Biochemist: This site on a Clostridium bacteriophage head-tail adaptor mixes acidic loops with exposed hydrophobic side chains. How does an antibody Fv cover the greasy parts without stranding the carboxylates?

The target: MFSYFYNKEVYTITKTKVKNDLGQLVESYSKDKSFKADIQSLTEKSMTRTWGRNLEATLEMYTDIALKVDDIVLYNNETYVIEARVNWDSYSIYALKECDINVTK

The starting Fv: VH: EVKLQESGGGLVQPGGSLKLSCATSGFTVNDYWMYWVRQTPEKRLEWVAYIKQGSDITYYPDTVKGRFTISRDNAKNTLYLQMSRLKSEDTAMYYCARADSPSLLLYWGQGTTVTVSS VL: DIVLTQSPSSLSASLGDTITITCHASQNVYNFLSWYQQKPGNIPKLLIYKASNLLTGVPSRFSGSGSGTGFTLTISSLQPEDIATYYCQQILKRPHTFGGGTKLEIK

A model of the two together, with the target as the first chain:
């Protein structure tokens, strides 16, 4: 129903153990599932109306995909950590804070 | 075997320019985030630039932004750092490094020295 | 910028000792903190990533702990080859800052 408003492609990020060129097993971050979301700039008005507090996040993400605070997503070639979440019956709103995590494909 | 070797360092006057090279072998330079990190005479380590895998997306700290440009030549498997408007504060040993996720600097070159002095 | 403050700046210890080096971040870096060893005359070498994960080949007498803003590197059963300067680095947010270093000497 609300998927017509979700026109931005976002990737979940997963952690897996992979061997590097030295044979070391290291925990690596990679793109996982893609999903569609609505992504808007987080404004001072939305901070008051939606979140009720100041956040470091710069974007709001609307989606029916279940994610947790501290999860990492990739949008528009930038990584974001989920700083906050508000759940409604049919969708959730996520506050996305910019971060700089090297993810593989 | 993964290898990185920097070259092109030297003595430069303030306001001058210098281009560093990082020859790599044992991996495809385009498949990794590639970094320049410098070590000052006081032994402080400072990130200088990186370039994301498979793209021309680059980032710099404010201390060098607008003066330094990281680039790579995929055909030569070589990373570059173009430095301009050099200052005495840019005096350092410059290392290139390959980053593995989530930004593990496992592979470093031996470094090349840049001295900015009158 | 996220400032990393290492303590102490220098340390002198005896063989066999257990020593602790701290790294305080000015902002939450979650567990995105790495530890590097630089022996005299050598390039930096990664020891620990994501606060507590040892790279293969790093002796088990090295350990890392912490999250958020407070992090610790511990070296037990100190050996002569552990003479080095140790640096923390955060990778959560640009610029990817390093700590000021802790120089370890053995008496």
């Amino acid at each position: 129903m609300f998927s017509y408003f979700y026109n931005k492609e976002v990737y979940t990020i997963t952690k897996t153990k992979v061997k590097n060129d030295l044979g070391q097993l290291v925990e690596s971050y990679s793109k996982d599932k893609s999903f569609k979301a609505d992504i808007q700039s987080l404004t001072e008005k939305s901070m008051t109306r939606t979140w009720g507090r100041n956040l470091e996040a710069t974007l709001e993400m609307y989606t029916d995909i279940a994610l947790k605070v501290d999860d990492i997503v990739l949008y528009n070639n930038e990584t974001y950590v989920i700083e906050a979440r508000v759940n409604w019956d049919s969708y959730s709103i996520y506050a996305l804070k910019e971060c700089d995590i090297n993810v593989t494909k | 075997e993964v290898k990185l070797q920097e070259s092109g360092g030297g003595l430069v006057q303030p306001g001058g320019s210098l281009k560093l090279s990082c020859a790599t072998s044992g991996f495809t330079v385009n498949d990794y985030w590639m970094y320049w990190v410098r070590q000052t005479p006081e032994k402080r380590l400072e990130w200088v630039a990186y370039i994301k895998q498979g793209s021309d997306i680059t980032y710099y700290p404010d201390t060098v932004k607008g003066r330094f440009t990281i680039s790579r030549d995929n055909a030569k498997n070589t990373l570059y750092l173009q430095m301009s408007r050099l200052k005495s504060e840019d005096t350092a040993m410059y290392y290139c490094a390959r980053a593995d996720s989530p930004s593990l600097l496992l592979y470093w070159g031996q470094g090349t020295t840049v001295t900015v002095s009158s | 910028d996220i400032v990393l403050t290492q303590s102490p700046s220098s340390l002198s210890a005896s063989l066999g000792d257990t020593i602790t080096i701290t790294c305080h971040a000015s902002q939450n870096v979650y567990n995105f903190l790495s530890w590097y060893q630089q022996k005299p005359g050598n390039i930096p070498k990664l020891l620990i990533y994501k606060a507590s994960n040892l790279l293969t080949g790093v002796p088990s007498r090295f350990s890392g702990s912490g999250s958020g803003t407070g992090f610790t590197l511990t070296i037990s059963s100190l050996q002569p080859e552990d003479i080095a300067t140790y640096y923390c680095q955060q990778i959560l947010k640009r610029p990817h800052t390093f700590g000021g270093g802790t120089k370890l000497e053995i008496k």

Structural biologist: We can only ask what is predicted. Every structure here is computed, and every verdict comes from a modelled interface score, with no affinity measured. Antibody residues carry HC or LC, for heavy or light chain, numbered sequentially; the others are the target's. Each step is compared with the baseline, the best design so far.

Biochemist: What happens with HC p.Trp33Ser and HC p.Pro102Lys?

Structural biologist: The tryptophan, in CDR-H1, lies against Ile101 and hydrogen-bonds to Asn102. The proline, in CDR-H3, rests on Tyr29 and bonds backbone to backbone with Asn102. The pair scores far below the baseline. No dependable pose emerges; losing either ring could be responsible.

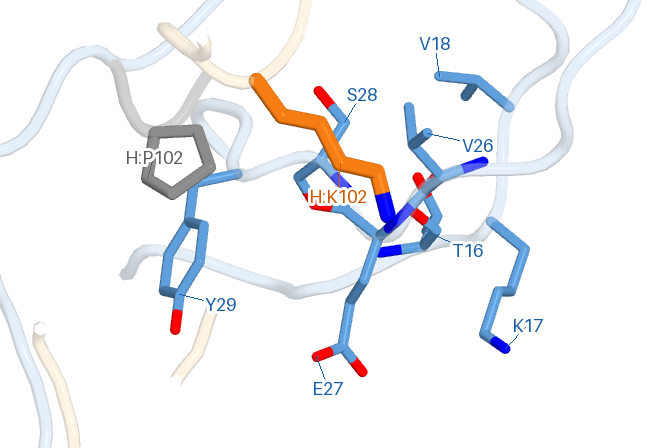
HC p.Pro102Lys overlaid on the baseline pose near Val26 to Tyr29, with the old side chain gray, the new orange and the target blue. Each close-up shows one of several predicted models, with close polar atoms joined by dashes; the text counts only contacts that most of the models share.

Biochemist: And HC p.Tyr50Leu with LC p.Lys93Asn?

Structural biologist: The CDR-H2 tyrosine packs against Asp100 and hydrogen-bonds to it, while the CDR-L3 lysine only grazes it. These swaps are predicted to be strongly deleterious. The pose is uncertain, but leucine cannot supply that hydrogen bond, which may matter.

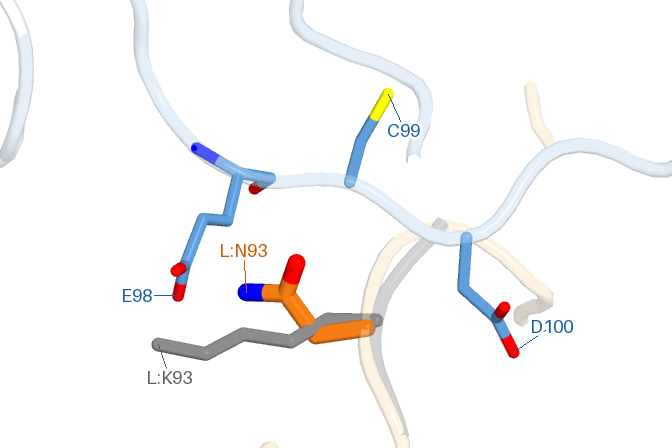
LC p.Lys93Asn overlaid on the baseline pose beside Glu98, Cys99 and Asp100.

Biochemist: Suppose it's HC p.Tyr50Glu, with LC p.Leu55Ile?

Structural biologist: That replaces the same Asp100 partner, plus a CDR-L2 leucine touching Gln24. The design scores far below the baseline and has no reliable placement. Glutamate might repel Asp100, though the isoleucine could contribute too.

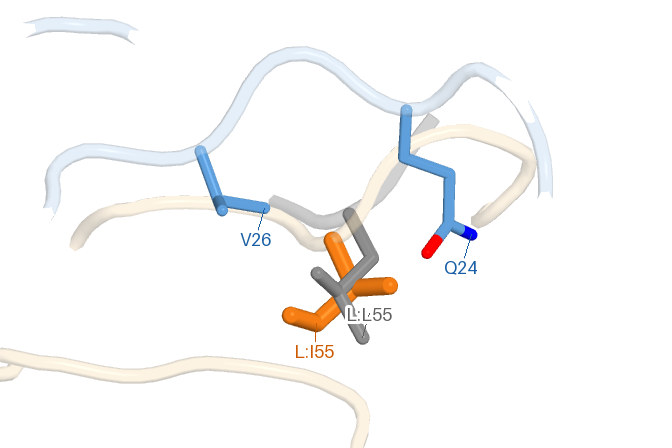
LC p.Leu55Ile overlaid on the baseline pose near Gln24 and Val26.

Biochemist: What about HC p.Ile57Gln, HC p.Pro102Leu and LC p.Ile91Met?

Structural biologist: HC Ile57 brushes Asn77, the proline sits on Tyr29, and LC Ile91 skims Asp100 and Ile101. The trio is predicted to be neutral and isn't kept. The glutamine hydrogen-bonds to Asn77, the leucine still covers Tyr29, and the methionine remains marginal. But backbone-directed bonds from CDR-H3 to Tyr29 and Asn102 disappear, so gains and losses may cancel.

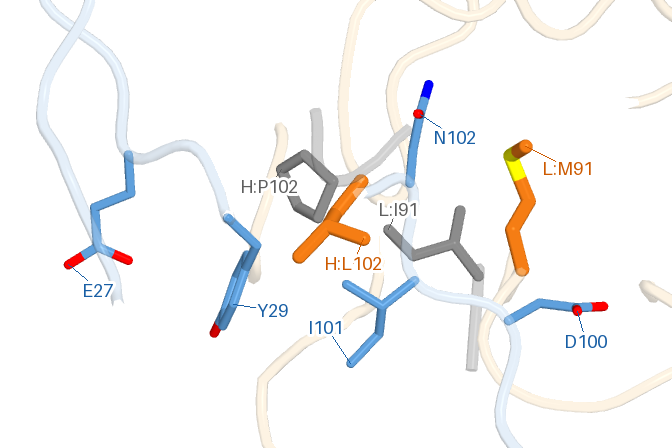
HC p.Pro102Leu and LC p.Ile91Met among Tyr29, Asp100, Ile101 and Asn102.

Biochemist: How do LC p.Leu55Asn, LC p.Thr56Asn and LC p.His96Tyr fare?

Structural biologist: The leucine and threonine contact Gln24, and the CDR-L3 histidine hydrogen-bonds to Asp100. Together they score far below the baseline. With two patches altered and no trustworthy pose, the cause stays open.

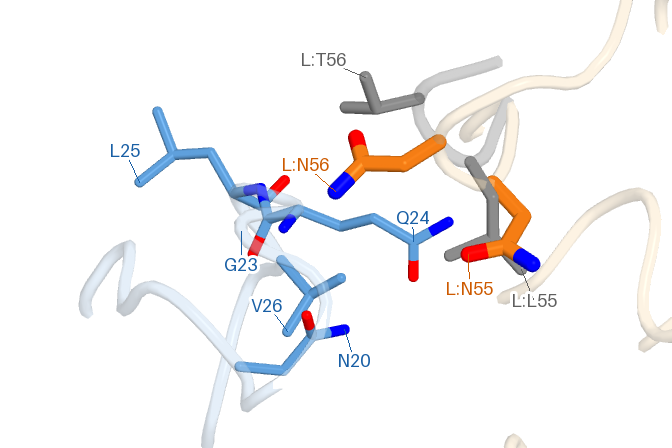
LC p.Leu55Asn and LC p.Thr56Asn overlaid on the baseline pose around Gln24.

Biochemist: Take HC p.Tyr59Asn with LC p.Ile91Phe.

Structural biologist: The CDR-H2 tyrosine hydrogen-bonds to Glu78; the isoleucine hardly reaches Asp100 and Ile101. The prediction is strongly deleterious, with the docking unresolved. Asparagine may be too short for Glu78, or phenylalanine too bulky for its slot.

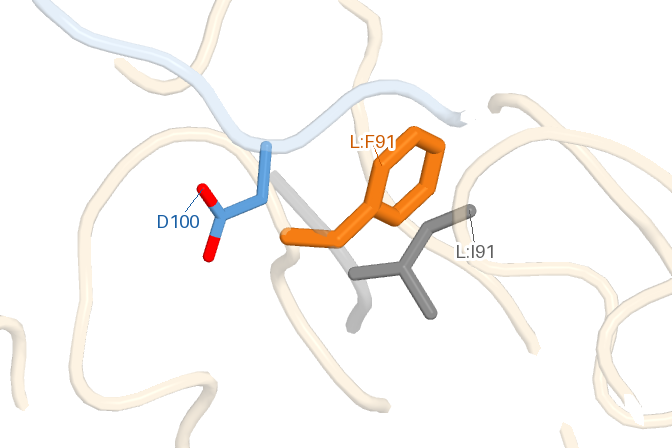
LC p.Ile91Phe near Asp100.

Biochemist: And HC p.Tyr32Asp plus LC p.Tyr49Val?

Structural biologist: HC Tyr32 just grazes Asp21. LC Tyr49, in the framework, lies on Val26 and Glu27 and bonds to the Glu27 backbone. This variant falls far below the baseline, without a convincing pose. Plausibly aspartate repels Asp21, or valine covers too little of the strand.

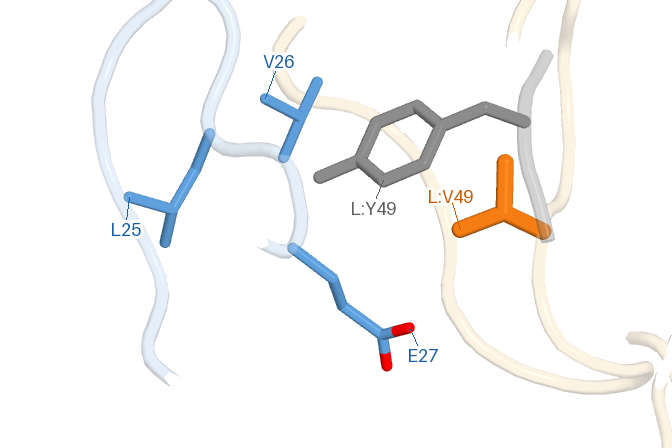
LC p.Tyr49Val beside Leu25, Val26 and Glu27.

Biochemist: What of HC p.Ser101Gly, HC p.Pro102Ala and LC p.Arg94Trp?

Structural biologist: The serine touches Ser28 and bonds to the backbones of Tyr29 and Asn102, the residues the proline engages. The CDR-L3 arginine forms salt bridges with Glu78 and Asp100. The set is predicted to be severely deleterious. No pose is credible, so a floppier CDR-H3 and lost charge pairing are both only suspects.

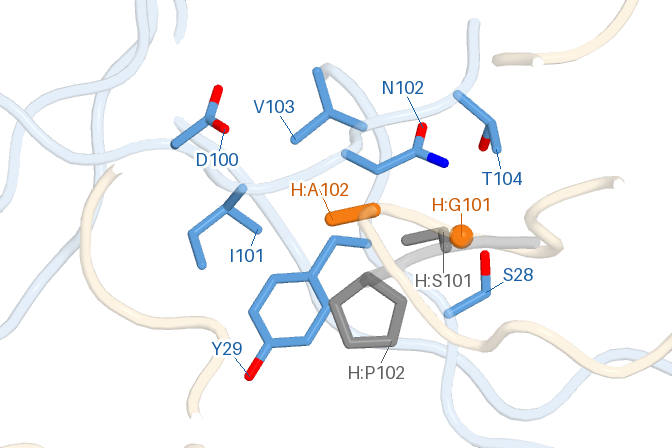
HC p.Ser101Gly and HC p.Pro102Ala overlaid on the baseline pose near Ser28, Tyr29 and Asn102.

Biochemist: What does LC p.Tyr30Glu do alone?

Structural biologist: This CDR-L1 tyrosine rests on Asp70 and Val81. The swap scores far below the baseline. Glutamate finds a salt bridge with Lys97 but gives up that packing, and LC Phe32 loses Ile72. A carboxylate probably suits neither the acidic Asp70 nor the nonpolar Val81.

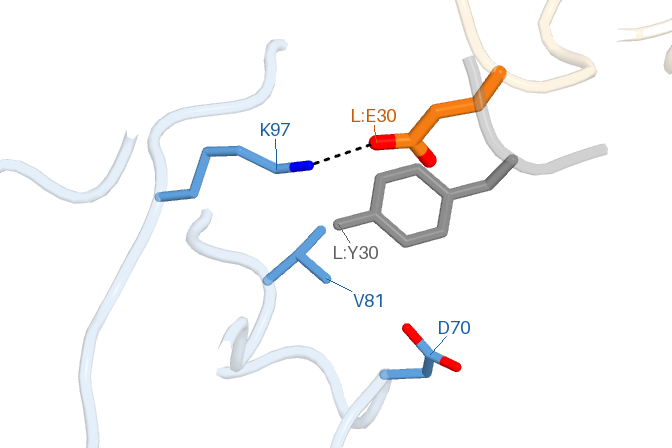
LC p.Tyr30Glu with Asp70, Val81 and Lys97.

Biochemist: How about LC p.Tyr49Phe and LC p.His96Lys?

Structural biologist: The tyrosine covers Val26 and bonds to the Glu27 backbone; the histidine bonds to Asp100. The pair is predicted to be beneficial and becomes the baseline. Phenylalanine loses its predecessor's hydrogen bond but packs against Gln24 and Val26. Lysine forms a salt bridge with Asp100 and bonds to its backbone. A full positive charge there is a likely reason, although neither swap is isolated.

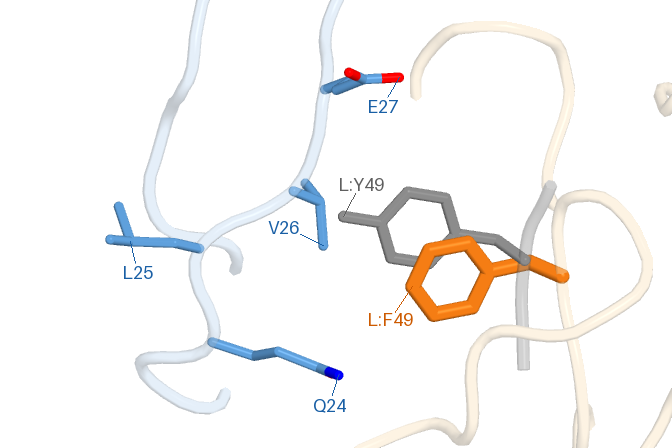
LC p.Tyr49Phe along Gln24 to Glu27.

Biochemist: From there, HC p.Gln53Tyr with LC p.Phe49Tyr?

Structural biologist: The CDR-H2 glutamine only skims Asn102 through Lys105, and the phenylalanine touches Gln24 and Val26. The design scores level with the baseline, which stands. HC Tyr53 lies against Thr104 and Lys105 and bonds to the Val103 backbone, while LC Tyr49 regains its Glu27 bond. Losses elsewhere, including HC Pro102 against Ile101, may offset this.

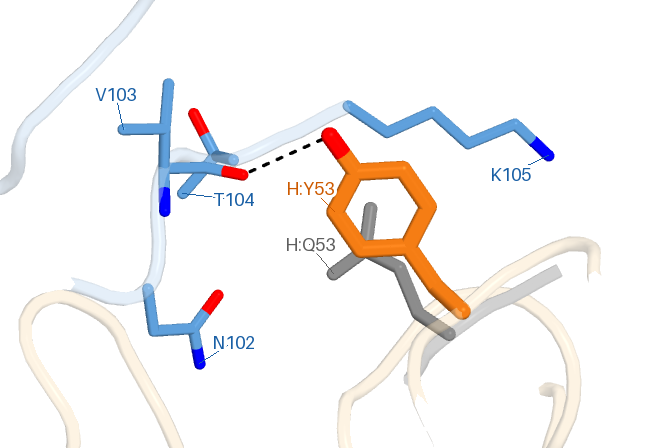
HC p.Gln53Tyr beside Asn102 to Lys105.

Biochemist: And HC p.Tyr107Ser by itself?

Structural biologist: That CDR-H3 tyrosine leans on Asp21. The swap scores above the baseline and is carried forward. Serine scarcely reaches Leu22, but HC Asp100 now bonds to Asn20, HC Val2 meets Leu22, and HC Leu104 recovers Val26, while CDR-L2 sheds some contacts. Removing bulk perhaps lets this target loop settle differently.

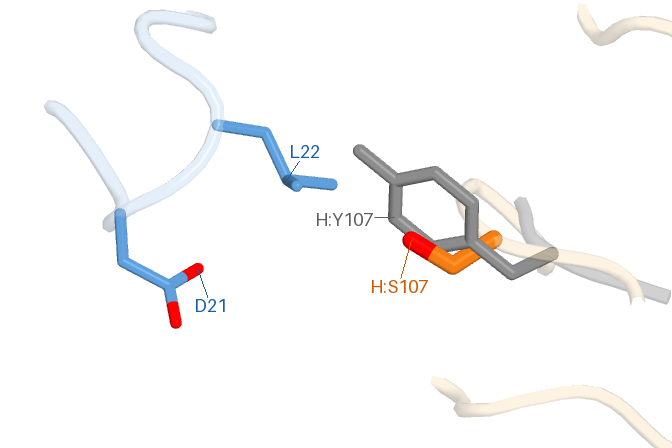
HC p.Tyr107Ser near Asp21 and Leu22.

Biochemist: What about HC p.Gln53Tyr, LC p.Tyr30Met and LC p.Phe49Tyr together?

Structural biologist: The glutamine again skims the target's tail, the tyrosine covers Asp70 and Val81, and the phenylalanine touches Val26. The combination is predicted to be beneficial, giving a new baseline. Methionine preserves both contacts without adding charge. HC Tyr53 packs against Thr104 and Lys105, and LC Tyr49 bonds to the Leu25 backbone. HC Tyr35 gains a bond to Asn102 as HC Trp33 shifts its own to the Val103 backbone. The two tyrosine swaps were neutral earlier, so methionine may help, but the background now also includes HC Ser107.

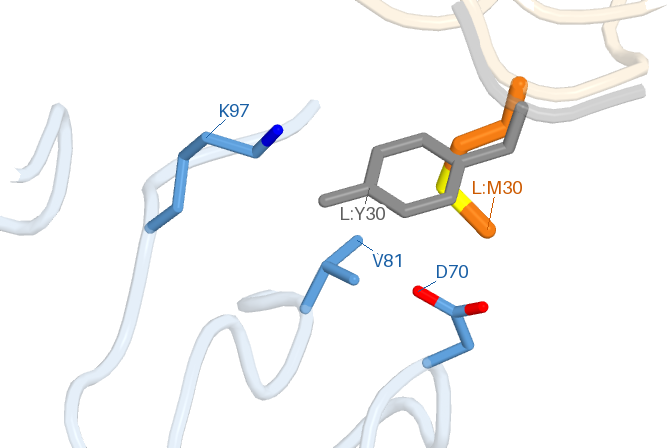
LC p.Tyr30Met with Asp70, Val81 and Lys97.

Biochemist: Consider HC p.Phe27Leu, HC p.Tyr32Pro and HC p.Ser101Ile.

Structural biologist: Both CDR-H1 aromatics make glancing contact with Asp21, and the serine bonds to the Tyr29 and Asn102 backbones. The result scores far below the baseline, with no secure pose. Isoleucine lacks the hydroxyl, and the other swaps might distort CDR-H1.

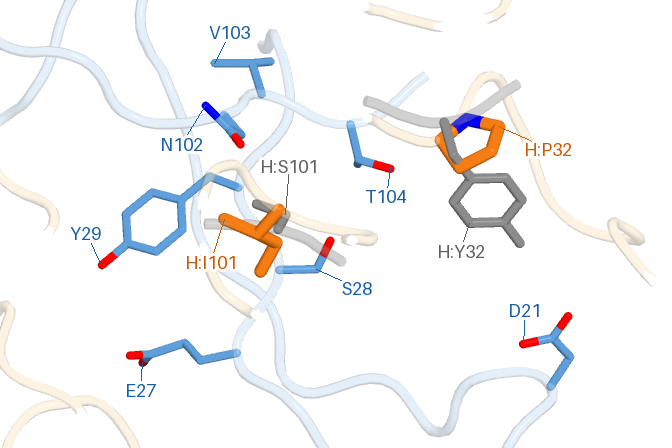
HC p.Ser101Ile and HC p.Tyr32Pro overlaid on the baseline pose near Asp21, Tyr29 and Asn102.

Biochemist: And HC p.Tyr50Trp with LC p.Tyr49Leu?

Structural biologist: HC Tyr50 bonds to Asp100; LC Tyr49 covers Val26 and bonds to the Leu25 backbone. This pair is predicted to be strongly deleterious, and its placement is doubtful. Tryptophan may not reproduce the hydroxyl's geometry, and leucine lacks a flat face for the strand.

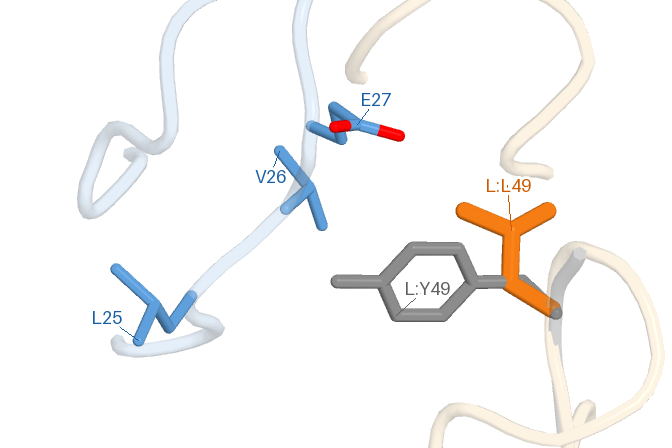
LC p.Tyr49Leu overlaid on the baseline pose beside Leu25, Val26 and Glu27.

Biochemist: Which design comes out best?

Structural biologist: The one carrying HC p.Gln53Tyr, HC p.Tyr107Ser, LC p.Tyr30Met and LC p.His96Lys, with LC Tyr49 restored. It scores far above the start, and its predicted interface is confident.

Its sequence: VH: EVKLQESGGGLVQPGGSLKLSCATSGFTVNDYWMYWVRQTPEKRLEWVAYIKYGSDITYYPDTVKGRFTISRDNAKNTLYLQMSRLKSEDTAMYYCARADSPSLLLSWGQGTTVTVSS VL: DIVLTQSPSSLSASLGDTITITCHASQNVMNFLSWYQQKPGNIPKLLIYKASNLLTGVPSRFSGSGSGTGFTLTISSLQPEDIATYYCQQILKRPKTFGGGTKLEIK

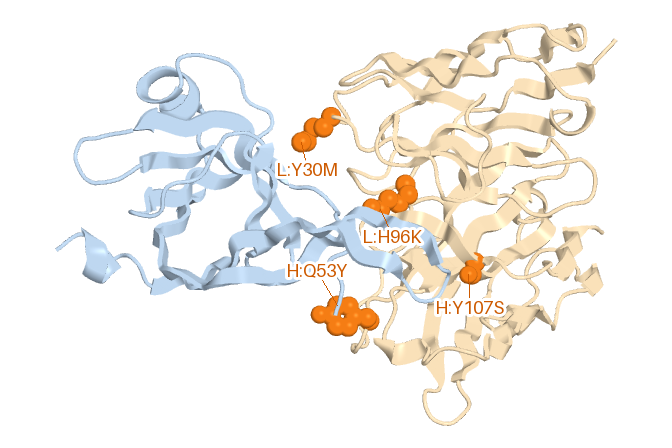
The whole final complex, target pale blue and antibody pale orange, with side chains differing from the start as orange spheres.

Biochemist: So what does this target want?

Structural biologist: The predictions favor cations and hydroxyls around Asp100 and Glu78: LC Arg94, LC Lys96, HC Tyr50 and HC Tyr59. HC Arg98 likewise pairs with Asp21, and LC Lys50 with Glu27. HC Trp33, HC Ser101 and HC Pro102 hold the region around Asn102 and Tyr29, with HC Tyr53 along the tail. They also favor an aromatic at LC 49 over Val26, an uncharged, hydrophobic side chain at LC 30 over Val81, and a small one such as serine at HC 107.

Avoid glutamate at LC 30, beside Asp70. Be wary of replacing HC Tyr50 or HC Ser101, or removing the ring at LC 49: every such variant scores far below its baseline, though always alongside other swaps.